# A two-helix minibinder against the anti-sigma F factor antagonist

The binder covered a mostly helical surface of the Carboxydothermus anti-sigma F factor antagonist, where leucines, isoleucines and phenylalanines form a hydrophobic patch bordered by lysines and arginines.

Target sequence: MEKEVKNKVLFVRITGEVDLKEADRLRREVDEIIENYPVKDIVFNLKNVDFIDSSGLGVILGRFKKIRSLGGRVYLASTNEKIKKILELSGFFRIMKGISREEEVWEEKAYEA

Starting binder: MSEKDKRILEIIQELQRRIEEIFEVMVELASSGESSEIIDEIWDELEEIYQVLVQLALKLVSQ

The two are predicted to dock like this:
């Protein structure tokens, strides 16, 4: 898992399977960055995610709650077709923005301004 | 798609609409200065619906 903060956007690049153990790690590490750096928005880059279960989806939702309380938005980037279908059917795109590449967040923020 | 899968998809679509409605209300109340306790209670309702949606979605994707 790779993390980067740039212009108040936290990029979280996840690789592999997001099961219970990785979901707990994801939760702790993302929360630590939000507490210690100026973060308003999050991009979850899911390009290399092959599997996600309810624990992983729950962590993403919990971070959405936290980011929304700060007035920010959550973006879900680069999903493969299986992950995209899970996110679509579970309603994540109803409240979070899907983008094709993480760099598109800058286009979304420019429109916001 | 089976008849069972069609029924599951209909429930998913109804719950997705419910999520949007609950989220819109929550955002409106938060903007108007509603207490954090009430906002958290609405979040609890939203999370419960998401738990159902996640289970149904995983079921449809895995056969």

All structures and binding outcomes here were predicted, and none was checked by experiment.

At the start, binder helix 1 ran past target L89, R94 and F64, while helix 2 reached from target K65 across L61 and F92 to I86. Each design was made from the template, meaning the best design up to that point. Mutations always refer to the binder, and target residues are marked as such.

## The middle and end of helix 2

The first design was Y50I+A57V+L58A. Binder Y50 had touched target L61, G91, F92 and I95 and hydrogen-bonded to the G91 backbone. Binder A57 had met target L89 and S90, and binder L58 target I86. Predicted binding was much weaker. I50 kept only target L61 and F92, V57 only target L89, and A58 had no lasting partner. Binder L60 and V61 also lost contacts, suggesting that the end of the helix had loosened.

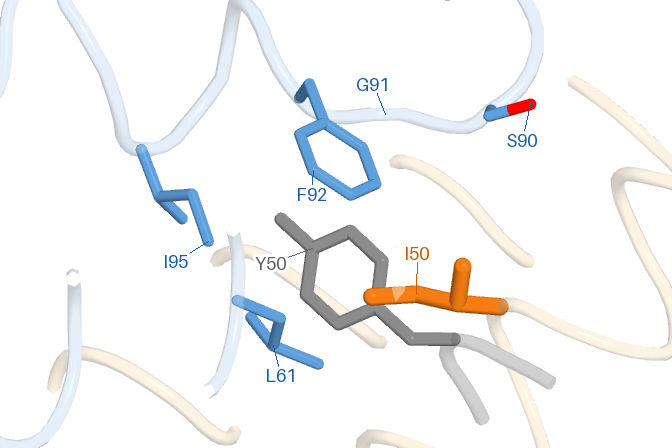
Y50I near target L61, G91, F92 and I95, with the old side chain gray, the new one orange and target residues blue. Throughout, dashed lines are the polar contacts of just the one model drawn; the text follows the consensus of the predictions, so the two can differ.

Y50W+L53Y+Q55Y changed the same tyrosine, along with L53, which lay against target S90, and Q55, which grazed target S54. Predicted affinity decreased sharply, and the binder could not be placed reliably. Three enlarged side chains may have been too much bulk for this face.

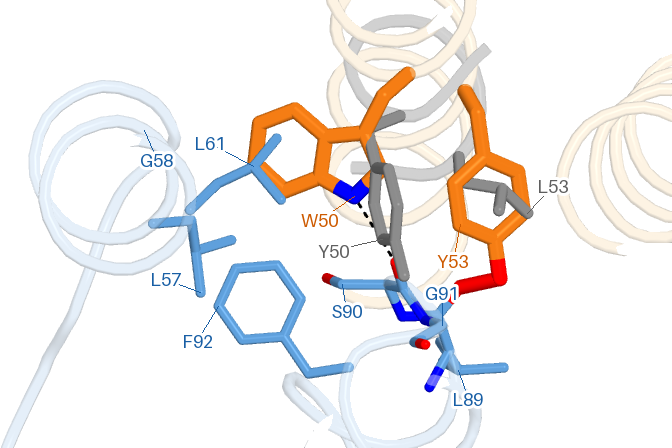
Y50W and L53Y beside target L61, S90, G91 and F92.

## Contacts along both helices

In Q16M+L58W+V61K, the original Q16 had hydrogen-bonded to target R94 and the backbone of target E88 and L89. L58 had rested on target I86, and V61 on target K82, K85 and I86. The design was predicted to bind far worse, with no dependable binding position. Methionine cannot reproduce glutamine's hydrogen bonds, and the added lysine might have been repelled by the target's lysines.

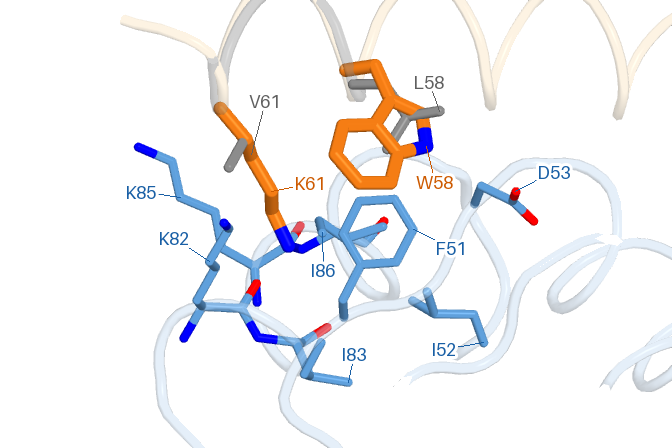
L58W and V61K laid onto the template's pose, near target K82, K85 and I86.

I12Y+F23I+D40W+L60W altered two contacts with target L89 (from I12 and L60), the F23 ring against target F64 and I95, and the D40 salt bridge to target K65. The modelled interaction got much weaker, leaving the arrangement uncertain. Crowding around target L89 and the missing bridge were both plausible causes.

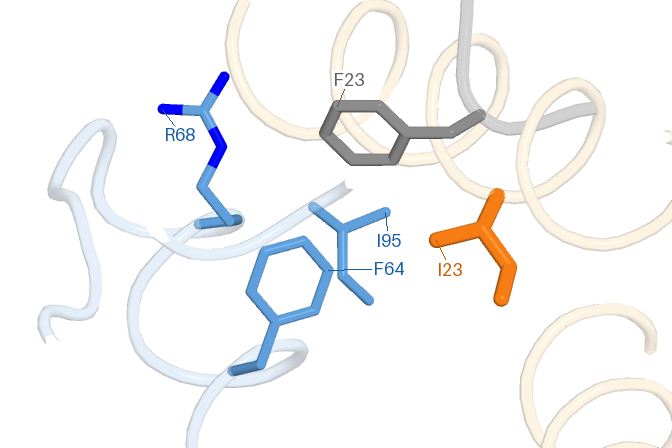
F23I with target F64, R68 and I95.

Next came E47K+L53M+Q55L. E47 had only brushed target L61 and K65, L53 had met target S90, and Q55 had skimmed target S54. This design was far inferior by the score. K47 and binder W43 now touched target L61, while M53 and L55 behaved like their predecessors, so the contacts did not explain the drop. A positive charge near target K65 may have contributed.

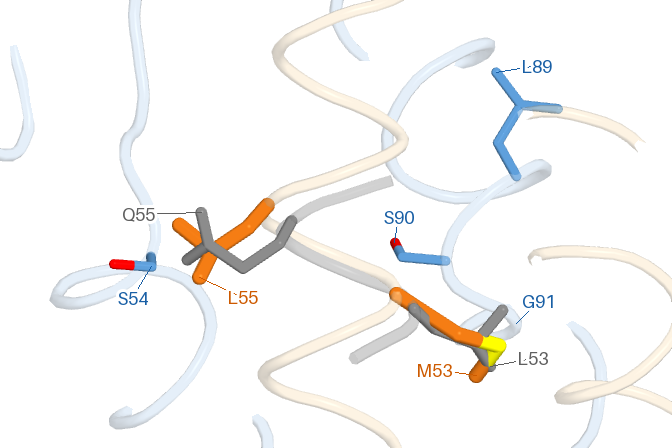
L53M and Q55L near target S54, L89 and S90.

F23W+Y50R+V61I replaced both aromatics that touched target I95, plus the valine beside target K82, K85 and I86. Predicted affinity decreased, and the binder shifted. W23 held no consistent contact, R50 touched target I95 and hydrogen-bonded to the target R94 backbone, and I61 moved to target L89 and S90. Binder Q16 traded its hydrogen bonds for one to the target S90 backbone. Putting a charge over the hydrophobic patch possibly drove the rearrangement.

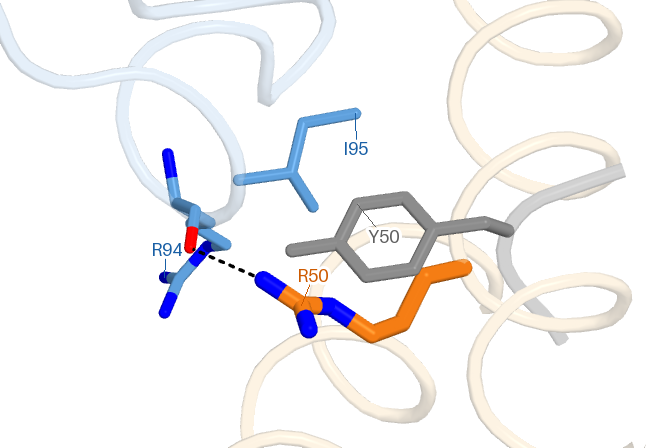
Y50R with target R94 and I95, the old binder laid onto the new pose.

L9K+I12L+Q16E+F23Y was confined to helix 1. L9 had grazed target L89, I12 had leaned on it, Q16 had bonded to its backbone, and F23 had met target F64 and I95. Predicted binding was far weaker, and no trustworthy placement emerged. Q16E was one suspect, since a charged glutamate cannot donate hydrogen bonds to backbone carbonyls.

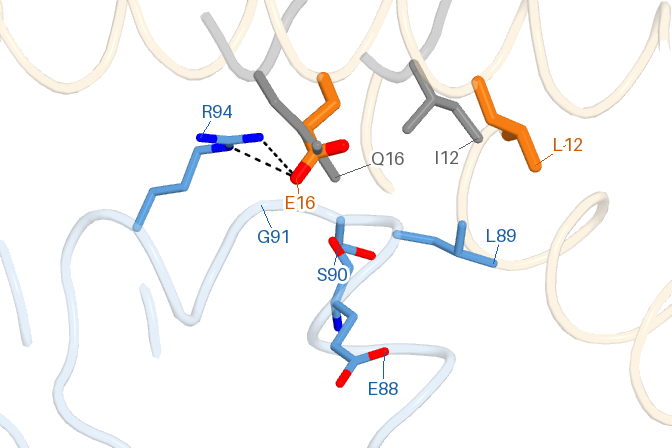
Q16E and I12L beside target E88, L89 and R94.

## The two ends of helix 2

The single mutation W43V removed an indole that had lain against target F64 and K65. The modelled interaction became much weaker, with no well-defined complex. Valine probably could not reach the phenyl ring and lysine stem that tryptophan had covered.

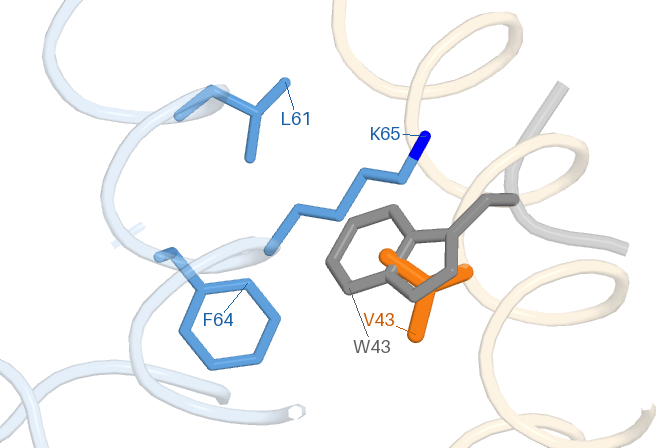
W43V with target L61, F64 and K65.

The single mutation L58F replaced a leucine that had touched only target I86. Predicted affinity increased, and this design became the template. F58 reached target D53 and L57 as well as I86, so the larger ring likely filled space that leucine had left open. Elsewhere, Q16 gained target G91 and F23 gained target R68, while V61 lost target K82.

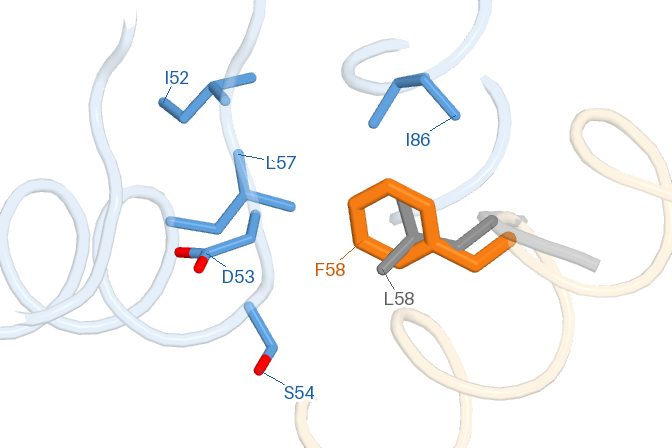
L58F among target D53, L57 and I86.

## The hydrophobic center and its charged rim

E20M+E47R+L53D changed the salt-bridge partner of target R94, the glutamate near target L61 and K65, and the leucine on target S90. The design was predicted to bind much worse, and its position was unresolved. Removing two acids from a basic rim could have hurt, as could burying an aspartate.

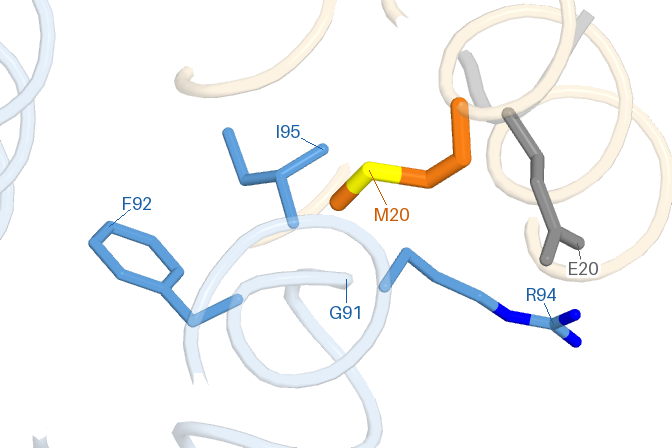
E20M laid onto the template's pose, near target R94 and I95.

Before R17D+Y50V+V61L, R17 had no regular partner, Y50 spanned target L61, S90, G91, F92 and I95, and V61 touched target K85 and I86. Predicted binding was stronger, so all three mutations were carried forward. D17 formed a salt bridge with target R94, binder L61 added target L89, and V50 kept target L61 and F92. Binder I19 also gained target G91, and binder E47 target L61. These gains may have outweighed the tyrosine's lost contacts. Since V50 touched the same residues as I50 had, the first design's drop may have owed more to A57V or L58A.

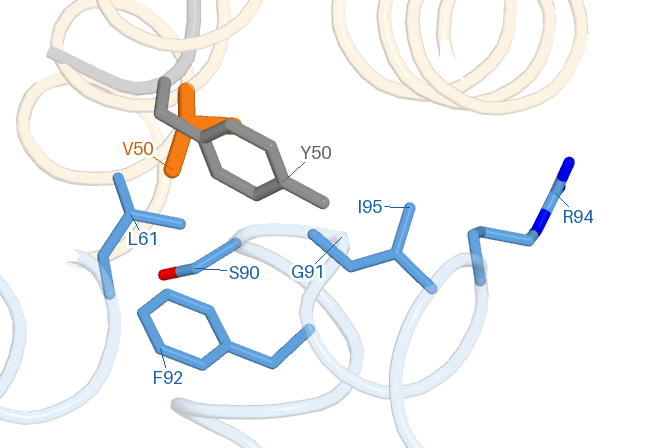
Y50V with target L61, G91, F92 and I95.

I19V+D40E+V54T+L61I involved the residues facing, in turn, target G91, target K65, target S54 and L57, and target K85, I86 and L89. Predicted affinity was about unchanged, and the template stayed. V19 made only faint contact, but the other three kept their partners, probably because their shape or charge was conserved.

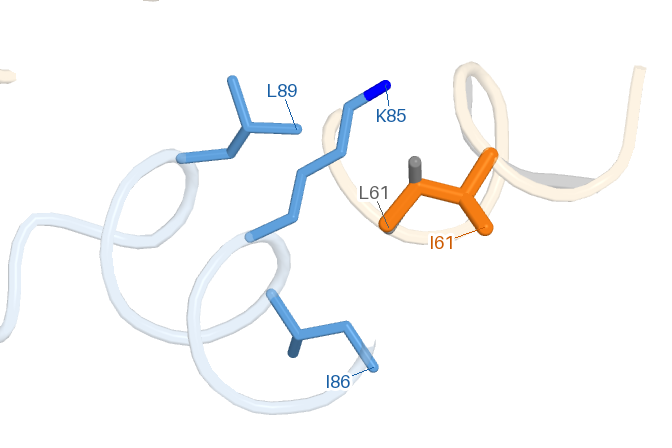
Binder L61I beside target K85, I86 and L89.

Q16K+F23K+W43L+L53S replaced the hydrogen-bonding glutamine, both aromatics on target F64, and the leucine on target S90. It was far inferior by the score and had no credible docking position. Losing the tryptophan might have been enough, given W43V, and the new lysines also faced a basic surface.

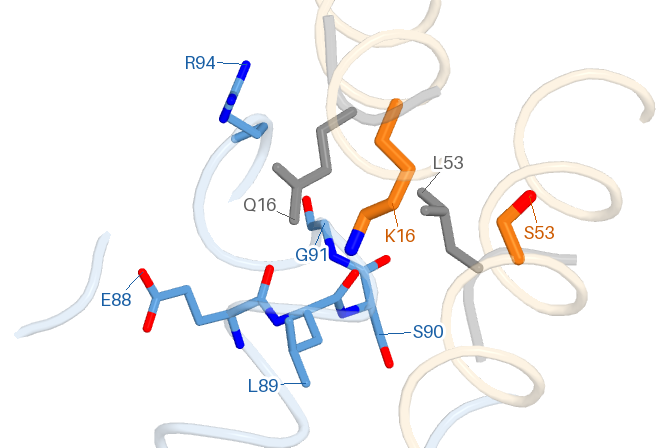
Q16K and L53S laid onto the template's pose, with target E88, L89, S90 and R94.

In E20T+E34S+D40E, the acids at 20 and 40 had paired with target R94 and K65, while loop residue E34 had no persistent contact. The modelled interaction stayed about as strong, and the mutations were not kept. T20 hydrogen-bonded to target R94 and E40 preserved its bridge, though I19 lost target G91 and F23 lost target R68. With binder D17 also holding target R94, a charge at 20 may have been dispensable.

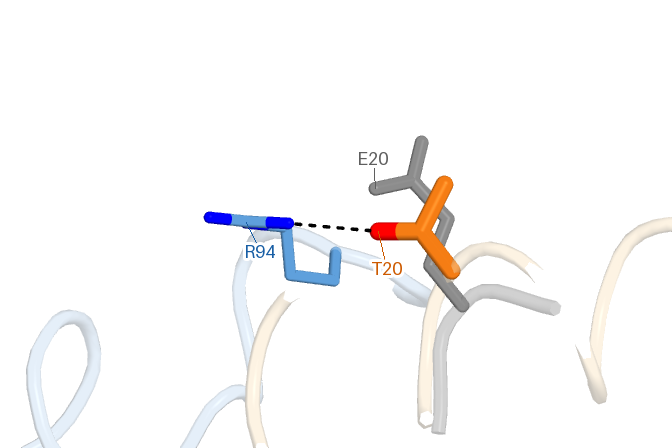
E20T next to target R94.

D5G+D40E+Q51H+V54I changed two residues without stable contacts (D5 and Q51), the partner of target K65, and the valine on target S54 and L57. The design was predicted to bind better and became the template. H51 reached target L61, I54 added target F92, and G5 made no lasting contact. E40 kept the bridge to target K65, now joined by binder E47. F58 gained target S54, and W43 exchanged target L61 for R68. Fuller packing at 51 and 54 seemed the likeliest reason, as D40E had appeared in two neutral designs, but no mutation was isolated.

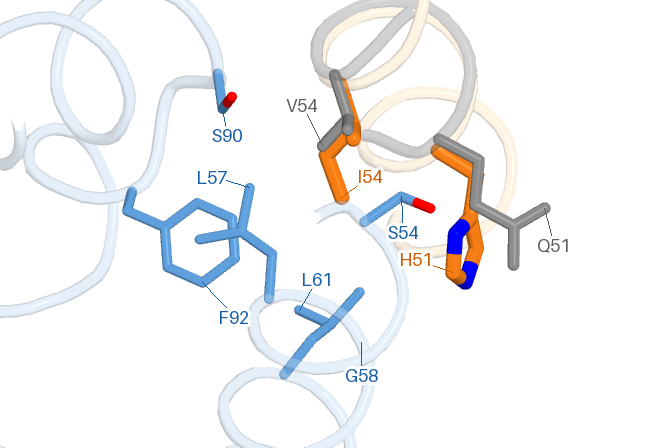
V54I and Q51H with target S54, L57, L61 and F92.

I12V+F23Y+E47W+L53F followed. I12 had touched target L89, F23 target F64, R68 and I95, E47 target L61 and K65, and L53 target S90. Predicted affinity decreased steeply, and the binding mode was uncertain. Tryptophan could not keep the salt bridge at 47, and the added rings may have crowded the interface.

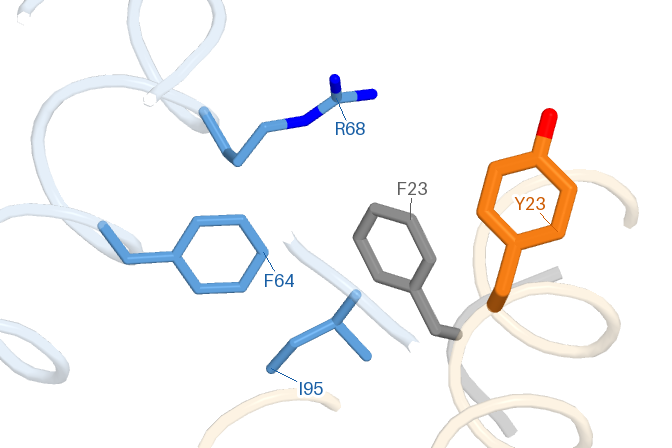
F23Y laid onto the template's pose, near target F64, R68 and I95.

E20L+E40D+L53D+I54A altered acids paired with target R94 and K65, the leucine on target S90, and the isoleucine on target S54, L57 and F92. Predicted binding was much weaker, without a reliable complex to inspect. Aspartate and alanine presumably stripped hydrophobic surface from the center.

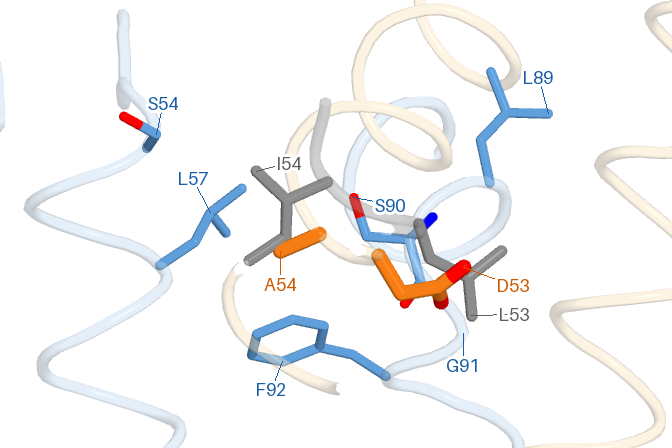
I54A and L53D laid onto the template's pose, with target S54, L57, S90 and F92.

In E20T+F23W+V27Q+S62A, E20 had bridged to target R94, F23 had met target F64, R68 and I95, V27 had skimmed target R68, and S62 had no firm contact. The design was about level by the score, leaving the template in place. T20 again hydrogen-bonded to target R94, and W23 kept the phenylalanine's partners, while a few nearby contacts changed. The earlier loss of contact at W23 therefore probably reflected the accompanying mutations or the different template.

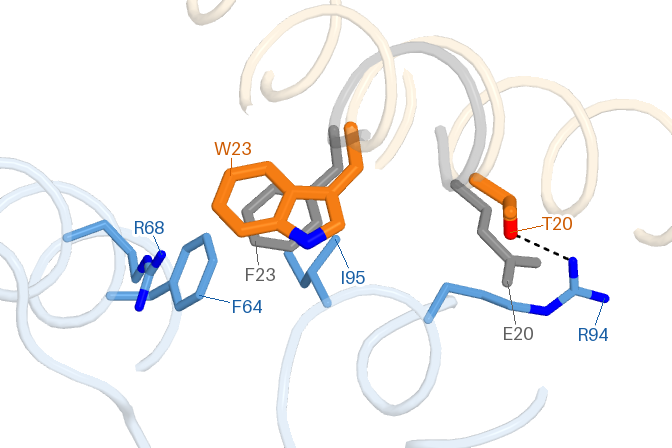
F23W and E20T with target F64, R68, R94 and I95.

## The whole interface

The best design overall was D5G+R17D+D40E+Y50V+Q51H+V54I+L58F+V61L. It was predicted to bind far better than the start, with a confidently modelled interface.

Final binder: MSEKGKRILEIIQELQDRIEEIFEVMVELASSGESSEIIEEIWDELEEIVHVLIQLAFKLLSQ

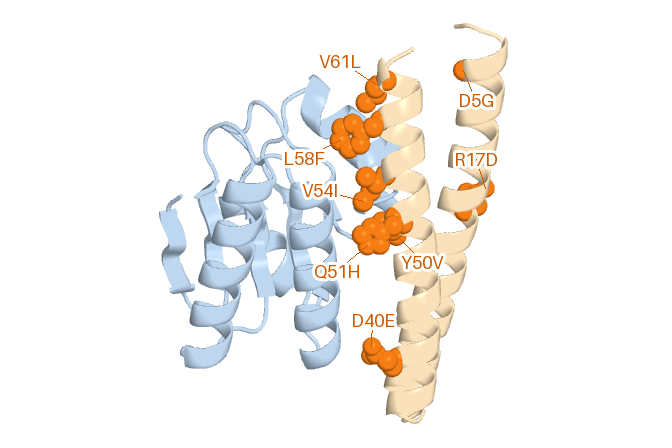
The final complex, with the target pale blue, the binder pale orange and side chains that differ from the start as orange spheres.

The predictions favored a hydrophobic stripe along binder helix 2. The clearest evidence, from single mutations, supported tryptophan at 43 against target F64 and K65, and phenylalanine at 58 against target D53, L57 and I86. Binder V50, H51, L53, I54, A57 and leucine or isoleucine at 61 completed the stripe. On helix 1, they favored glutamine at 16 for the target backbone, and phenylalanine or tryptophan at 23. Around the rim, acids at 17, 40 and 47 suited target R94 and K65, while position 20 accepted glutamate or threonine.

The predictions disfavored shrinking W43 and, on the weaker evidence of combined mutations, replacing Q16 or L53, cutting 54 or 58 down to alanine, placing charges on the hydrophobic center, or pointing lysine or arginine at the basic rim.